# Designing a minibinder against a fungal-type protein kinase domain-containing protein

The surface this binder covers is a mostly helical patch, bordered by short strands and loops, with exposed hydrophobic side chains among charged ones. It belongs to a fungal-type protein kinase domain-containing protein from Eurotiomycetidae. All structures and binding outcomes here are computed, not measured.

Target sequence: MVAPPGIPTENTNKTPNTTNSHYSYRDITDVSPWPEFTYAHIMQRYVNVLQQTQIASEPMPNTPVPAIKTEPMFAFRFNTYIHNRLRRALRAGFQRLAPQLANLHLTPMTVDVGDAATIVDNFRPDIAFFQAGSAMGTSPNRCPGDLKVSWKWGSGWKTALDELDRREFYQVLSQVNYYMKQNNARYGFVLTDTELVPIKRLDGNGRLLLAQPIQWETKGPERLTILLGLWYLGMLGAANNDWRLL

Starting binder, 69 residues: QTLDDLSDEEKLRFLRRLAKKMGPEAERLLAEFLAKRGGKPITEEEFFKLGMALMNVDEAREAREAAQQ

The predicted pose of the binder on its target:
Amino acid sequence: MVAPPGIPTENTNKTPNTTNSHYSYRDITDVSPWPEFTYAHIMQRYVNVLQQTQIASEPMPNTPVPAIKTEPMFAFRFNTYIHNRLRRALRAGFQRLAPQLANLHLTPMTVDVGDAATIVDNFRPDIAFFQAGSAMGTSPNRCPGDLKVSWKWGSGWKTALDELDRREFYQVLSQVNYYMKQNNARYGFVLTDTELVPIKRLDGNGRLLLAQPIQWETKGPERLTILLGLWYLGMLGAANNDWRLL
Amino acid sequence: QTLDDLSDEEKLRFLRRLAKKMGPEAERLLAEFLAKRGGKPITEEEFFKLGMALMNVDEAREAREAAQQ
């Protein structure tokens, strides 16, 4: 319901995304739409939980939102506007679902930096969804996510005129795909200062489904907001019979 | 019921991750802050101020790297 304020950018510096020997843009062999990631489908599954859950909203700062110039600056904005609210929303949803958890095959989930979940081969996704109440580093990351900045990656780059931008589109997806493979996770995401892009793996061979981008400023009734989208990714990760792709 | 704030452990995990992404200067700044605190809990105000200080260090690093290209 509550949307984060738009994040200004200033004096940005476009540089290539990080590479390493364990993944590359060539790993991604197909990217197709994920049509079921919609407000309507989310409400069809969880309307009773969402209607009965009162998610506390935090007041927004009264001062102007500072511009960002780097990815770590965006990471701090994510922490300021999203992390606490998402954690509360997950807790409220699982408190409402508590009597049905076993019947629905759900594990309560929380969200934190990737270091809080199991770290595989020193790879640390920016964001982890993992079993609530678990000892640090002992629960698998059931939905790895990465934070990027909009001047280095965007969903529209799949069809960019510049080949290098098209390559960067697949390079970032290969990074998140690698995290998902390491954790046997079916679901993941990329979040930027302008959009959330949920990801679903079809197989172990680089075929991905991407949801319609969810704009950062999307707000109002019956809208798929950043907070609702991330909350639903947490619910997908909670599904014991679905979150794994072996 | 509202459990609104990050715990000290959550705040520290976030700050350490942030400083690691930013590089050695940011890591030194964080280590100096933590050493001065003697294990005291981090207030919300201190968390915000430290985050802003780390971002200033990172902005300066980015500017230096951009000028070298």
């Amino acid at each position: 319901m509550v949307a984060p304020p738009g994040i200004p950018t200033e004096n940005t510096n476009k540089t290539p995304n990080t590479t390493n020997s364990h993944y590359s843009y060539r790993d991604i062999t197909d990217v197709s739409p994920w049509p079921e990631f919609t407000y309507a489908h989310i409400m069809q599954r969880y309307v009773n939980v969402l209607q009965q859950t009162q998610i506390a909203s935090e007041p927004m700062p009264n001062t102007p939102v500072p511009a960002i110039k780097t990815e770590p600056m965006f990471a701090f904005r994510f922490n300021t506007y999203i992390h606490n609210r998402l954690r509360r929303a997950l807790r409220a949803g699982f408190q409402r679902l508590a009597p049905q958890l076993a019947n629905l095959h759900l594990t309560p989930m929380t969200v934190d930096v990737g270091d809080a979940a199991t770290i595989v081969d020193n790879f640390r996704p920016d964001i982890a969804f993992f079993q609530a109440g678990s000892a640090m580093g002992t629960s698998p990351n059931r939905c790895p996510g990465d934070l990027k900045v909009s001047w280095k990656w965007g969903s529209g780059w799949k069809t960019a005129l510049d080949e290098l931008d098209r390559r960067e589109f697949y390079q970032v997806l290969s990074q998140v795909n690698y995290y998902m493979k390491q954790n046997n996770a079916r679901y993941g995401f990329v979040l930027t200062d302008t959009e959330l892009v949920p990801i679903k793996r079809l197989d172990g061979n680089g075929r991905l489904l991407l949801a319609q981008p969810i704009q950062w400023e999307t707000k109002g009734p019956e809208r798929l907001t950043i907070l609702l989208g991330l909350w639903y990714l947490g619910m997908l990760g909670a599904a014991n019979n679905d979150w794994r792709l072996l | 019921q509202t459990l609104d704030d990050l715990s000290d452990e959550e705040k520290l995990r976030f700050l350490r991750r942030l400083a690691k992404k930013m590089g050695p200067e940011a890591e030194r700044l964080l280590a100096e802050f933590l050493a001065k605190r003697g294990g005291k809990p981090i207030t919300e105000e201190e968390f915000f101020k430290l985050g802003m200080a780390l971002m200033n260090v990172d902005e300066a690093r980015e500017a230096r790297e951009a000028a070298q290209q």

Changes are always in the binder, and each variant is compared with the reference, meaning the best design so far.

## 1. Position 17

Histidine goes in place of Arg17 in helix 1. The starting design has no reliable pose, so the arginine's contacts are unknown. This change is expected to strengthen the complex, and the variant becomes the reference. His17 rests against the target's Val113, Asp115 and Asp126, hydrogen bonding to Asp115. The compact ring may fit better here than a long arginine.

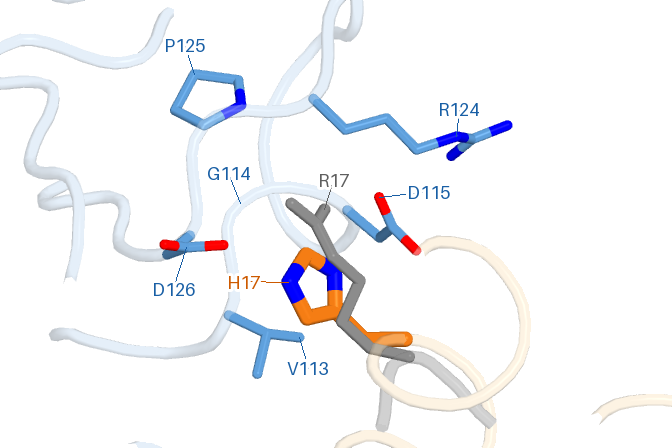
Histidine (new, orange) in place of Arg17 (old, gray), with target residues in blue, including Val113, Asp115 and Asp126. Dashes in these pictures mark polar contacts in a single prediction; the text goes by what most predictions agree on, which may be fewer bonds.

## 2. Position 14

Glutamate goes in place of Phe14, which lies against the target's Ala75, Phe76, Asn79 and Val113. Against the reference, predicted affinity falls sharply, and no dependable pose emerges. Burying a charge in this largely hydrophobic site is probably costly.

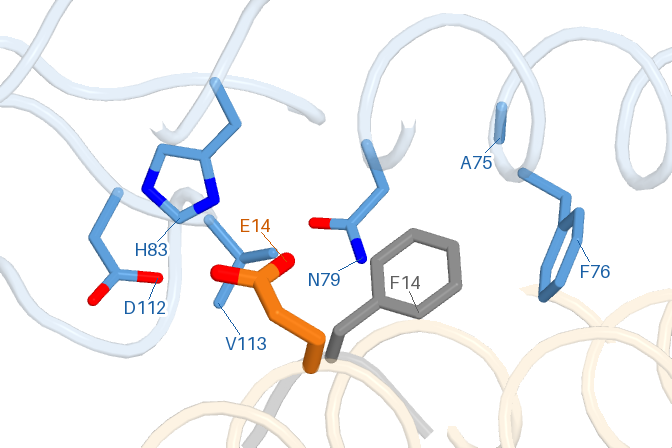
Glutamate in place of Phe14, overlaid on the earlier pose, near target Ala75, Phe76 and Val113.

## 3. Positions 14 and 58

This variant has tryptophan in place of Phe14, at that same site, and lysine in place of Asp58, which grazes target Pro72 from helix 3. Interaction is predicted to be disfavoured, and the placement becomes uncertain. Tryptophan may be too bulky, though the charge reversal could also contribute.

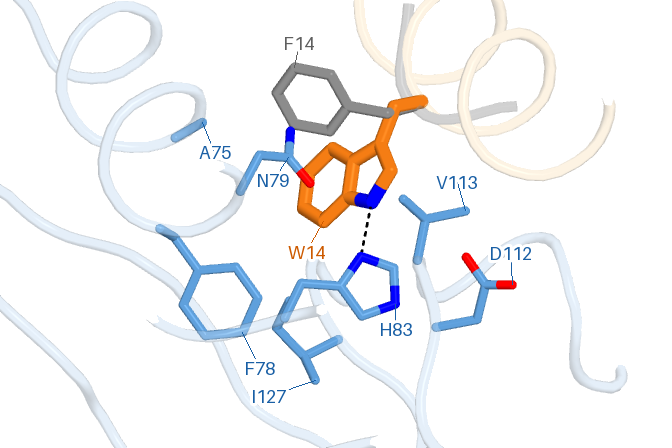
Tryptophan in place of Phe14, near target Ala75, Asn79 and Val113.

## 4. Positions 13, 17 and 51

Here we have glutamate in place of Arg13, arginine in place of His17 and serine in place of Gly51. Arg13 forms a salt bridge with target Asp112 and touches Val113 and Met136, His17 bonds to Asp115, and Gly51 brushes Phe76. Expect a much weaker complex, with no trustworthy pose. Glu13 could repel Asp112, but the variant also undoes the earlier histidine gain.

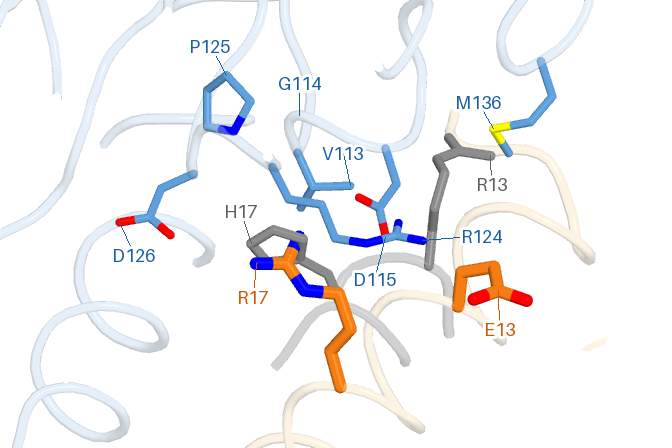
Arginine in place of His17 and glutamate in place of Arg13, near target Val113, Asp115 and Met136.

## 5. Positions 14 and 59

Glutamine goes in place of Phe14, the ring beside target Phe76, and lysine in place of Glu59, which touches target Thr70. Modelled affinity drops far below the reference, and the pose is unresolved. Losing the ring is a plausible cause, although Lys59 is not tested alone.

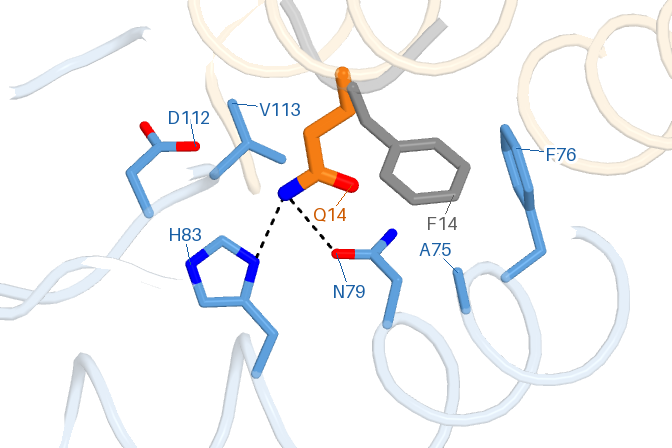
Glutamine in place of Phe14, near target Ala75, Phe76 and Val113.

## 6. Positions 10 and 13

Tyrosine goes in place of both Glu10 and Arg13, which pair with the target's Arg87 and Asp112 respectively. Interaction is computed to be strongly disfavoured, with no convincing placement. Neutral rings cannot supply those salt bridges and may crowd the surface, but their effects cannot be separated here.

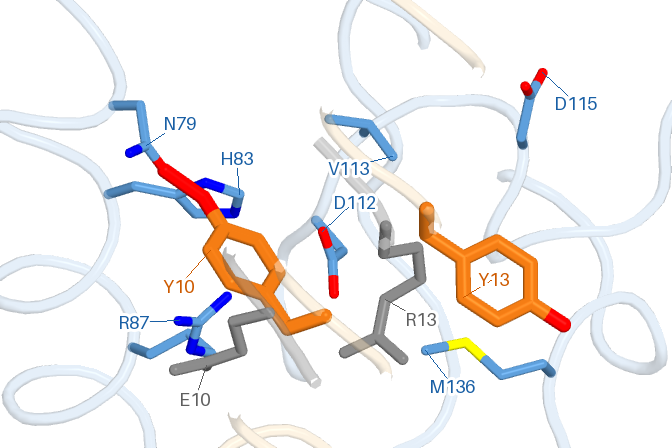
Tyrosines in place of Glu10 and Arg13, near target Arg87, Asp112 and Met136.

## 7. Position 21

Tyrosine goes in place of Lys21, the salt bridge partner of target Asp126. This is expected to weaken the complex greatly, and the binder finds no reliable position. The acidic surroundings probably call for a flexible, positive side chain.

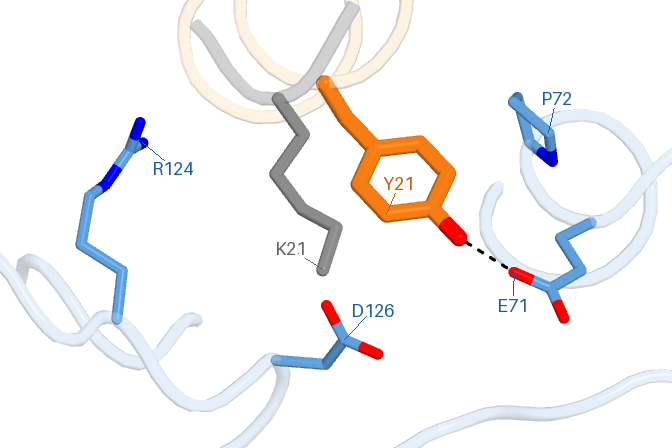
Tyrosine in place of Lys21, near target Glu71 and Asp126.

## 8. Position 47

Tyrosine goes in place of Phe47, which leans on target Phe76 from helix 3. Predicted affinity rises, making this the new reference. Tyr47 keeps that contact and adds hydrogen bonds to the target's Asn79 and Thr80. The hydroxyl appears to reach polar partners at no cost to ring packing.

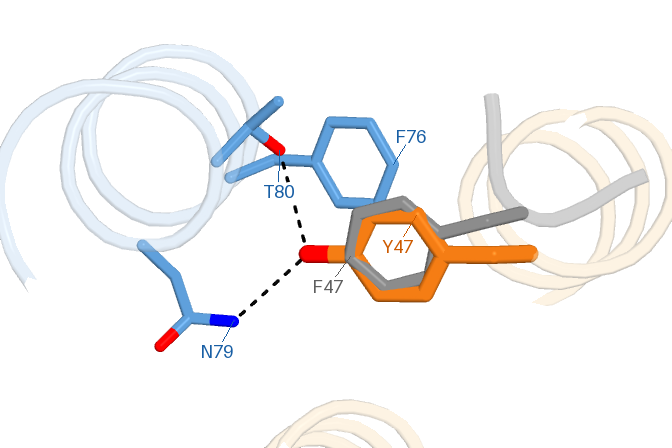
Tyrosine in place of Phe47, beside target Phe76, Asn79 and Thr80.

## 9. Positions 2 and 20

This variant has serine in place of Thr2, which makes no lasting target contact, and arginine in place of Lys20, which pairs with target Asp115 and lies against the like-charged Arg124. Interaction is predicted to be favoured, and both changes are kept. Contacts at these positions stay the same, while binder Glu10 gains packing against target Arg87. That does not clearly explain the improvement.

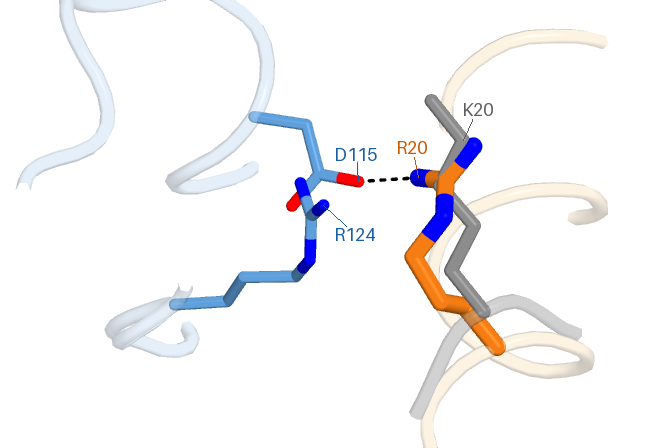
Arginine in place of Lys20, beside target Asp115 and Arg124.

## 10. Positions 14, 20 and 55

We now have arginine in place of Phe14, lysine in place of Arg20 and proline in place of Met55. Phe14 occupies its hydrophobic site, Arg20 pairs with target Asp115, and Met55 covers target Pro72, Met73 and Phe76. The modelled complex is far weaker. Arg14 hydrogen bonds to target Asn84 but sits near the positive Arg87, while Lys20 keeps the salt bridge. Positions 14 and 55 both lose Phe76, a likely cost, and proline may distort helix 3.

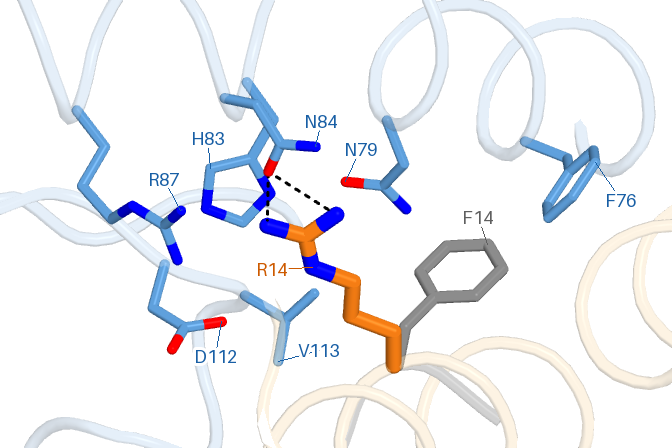
Arginine in place of Phe14, near target Phe76, Asn84 and Arg87.

## 11. Position 62

Lysine goes in place of Glu62, which has no persistent target contact. Predicted affinity stays about level, so the reference stands. Lys62 also stays clear of the target, which probably explains why its charge matters little.

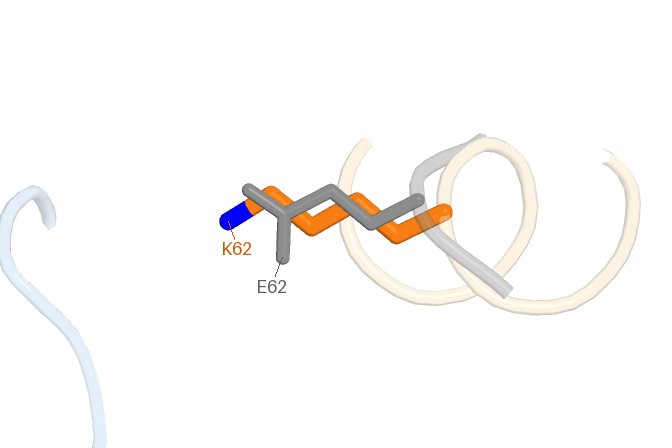
Lysine in place of Glu62, with no target residue close enough to draw.

## 12. Positions 6 and 48

Threonine goes in place of Leu6, a loop residue touching target Asn79 and His83, and leucine in place of Phe48, which contacts target Phe76 and Thr80. Interaction is expected to be disfavoured. Thr6 only skims target Arg91, Leu48 keeps just Phe76, and binder Tyr47 loses its bond to Thr80. The smaller side chains seem to cover the target helix less well.

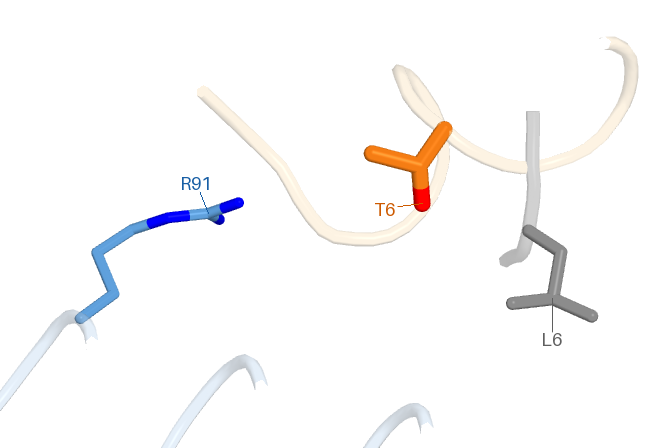
Threonine in place of Leu6, with the old binder overlaid on the new pose, near target Arg91.

## 13. Position 10

Arginine goes in place of Glu10, which touches target His83 and pairs with Arg87, though it lies near the acidic Asp112. The complex is predicted to weaken. Arg10 hydrogen bonds to the target's Asn79 and Asn84 but brings positive charge beside Arg87, a likely penalty. Binder His17 and Tyr47 also lose their bonds to target Asp115 and Thr80, respectively.

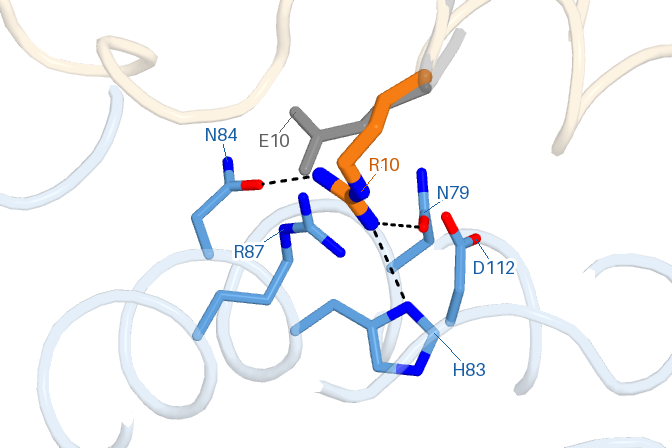
Arginine in place of Glu10, near target Asn79, Asn84 and Arg87.

## 14. Position 13

Tryptophan goes in place of Arg13, which pairs with target Asp112 and touches Met136. Computed affinity falls steeply, and no credible pose remains. Because this change comes alone, it supports the idea that Asp112 needs a positive partner.

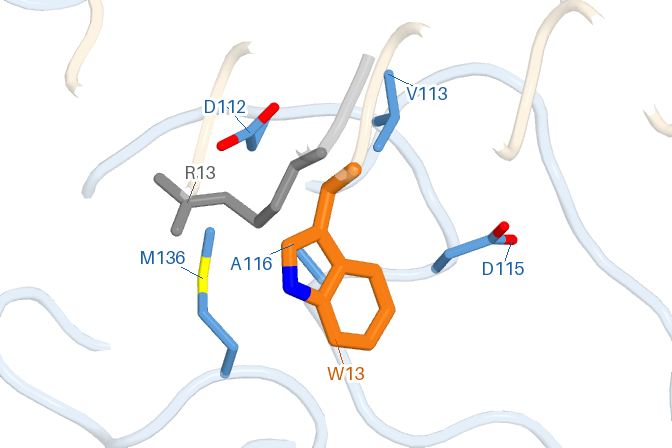
Tryptophan in place of Arg13, near target Asp112 and Met136.

## 15. Positions 3, 6 and 48

This variant has proline in place of Leu3, arginine in place of Leu6 and valine in place of Phe48. Leu3 has no stable target contact, Leu6 meets target Asn79 and His83, and Phe48 meets Phe76 and Thr80. Interaction is predicted to be disfavoured. All the new side chains only graze the target: Pro3 at Arg91, Arg6 at Asn79, Thr80 and Asn84, and Val48 at Phe76. Lost hydrophobic packing is again a plausible cause.

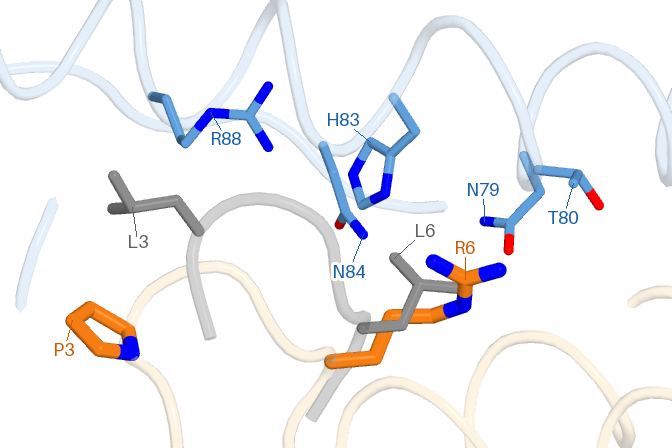
Arginine in place of Leu6 and proline in place of Leu3, near target Asn79, Thr80 and Asn84.

## 16. Positions 22, 50 and 55

Isoleucine goes in place of both Met22 and Leu50, and leucine in place of Met55. Met22 touches target Pro72, Leu50 has no regular target contact, and Met55 covers Pro72, Met73 and Phe76. The complex is expected to strengthen, and all three changes enter the reference.

These positions keep their contacts. Elsewhere, binder Arg13 reaches target Ala116, binder Lys21 meets target Glu71, and binder Asp58 hydrogen bonds to target Thr70, although His17 loses its bond to Asp115. Branched side chains may seat the helices better, but no single change can be credited.

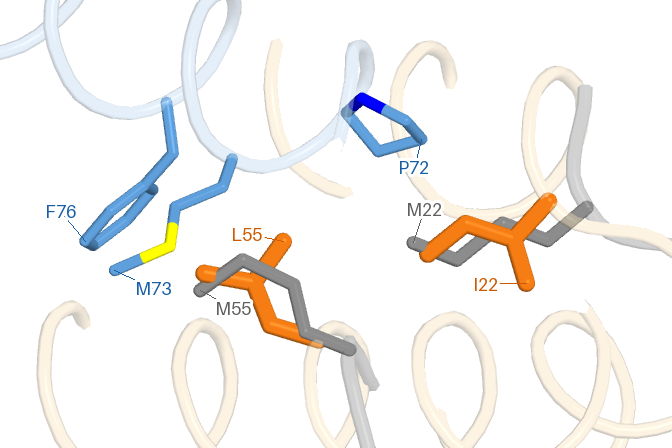
Leucine in place of Met55 and isoleucine in place of Met22, near target Pro72, Met73 and Phe76.

## 17. Positions 21 and 55

Leucine goes in place of Lys21, which pairs with target Glu71 and Asp126, and phenylalanine in place of Leu55, which covers target Pro72, Met73 and Phe76. Predicted affinity drops heavily, leaving the pose undetermined. As in variant 7, removing the lysine's charge may be responsible, and Phe55 could add crowding.

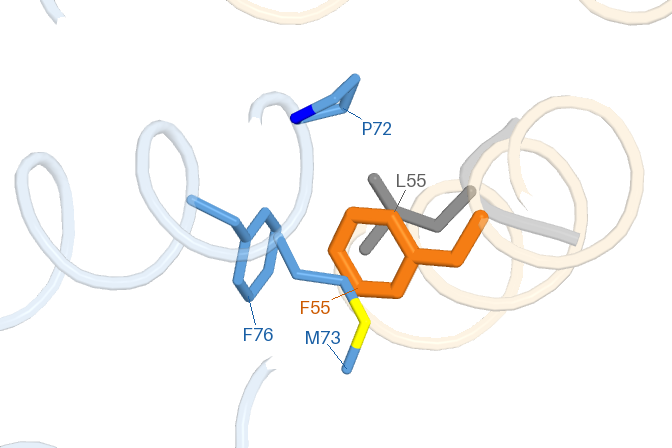
Phenylalanine in place of Leu55, near target Pro72, Met73 and Phe76.

## 18. Position 10

Proline goes in place of Glu10, which touches target His83 and pairs with Arg87. Predicted interaction is essentially unaffected, and the reference stays. Pro10 makes no lasting target contact, so that salt bridge looks dispensable. Relief from Asp112 repulsion may compensate, as may new packing by binder Lys21, Phe48 and Met52.

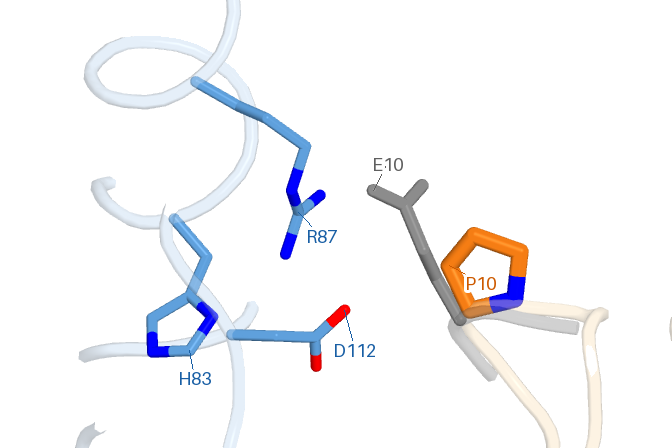
Proline in place of Glu10, near target His83, Arg87 and Asp112.

## What this target wants

The best design is variant 16, predicted to bind far better than the start, with a confidently modelled interface. It carries Ser2, His17, Arg20, Ile22, Tyr47, Ile50 and Leu55.

Its sequence: QSLDDLSDEEKLRFLRHLARKIGPEAERLLAEFLAKRGGKPITEEEYFKIGMALLNVDEAREAREAAQQ

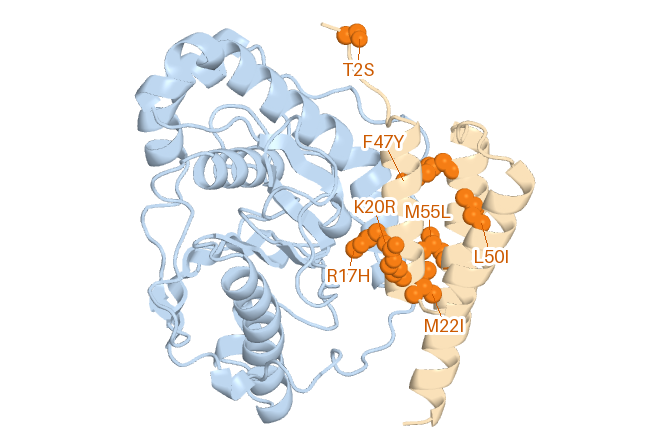
The final complex, with the target pale blue, the binder pale orange and side chains that differ from the start as orange spheres.

The predictions favour hydrophobic coverage of the target helix running through Pro72 and Phe76. Binder Phe14 appears central, since every variant replacing it fares worse. Tyr47 adds hydrogen bonds to target Asn79 and Thr80 alongside its ring contact. Leu6, Ile22, Phe48 and Leu55 extend the coverage, though they are tested only in combinations.

For the target's acidic residues, the predictions favour binder Arg13 facing Asp112, Arg20 facing Asp115, and Lys21 between Glu71 and Asp126. Position 17 prefers histidine to arginine, and its final hydrogen bond is to target Asp126.

Binder positions 10 and 62 offer more freedom. On these predictions, avoid positive charge beside target Arg87, aromatic replacements for binder Arg13 or Lys21, polar side chains at 14, and probably smaller ones at 48.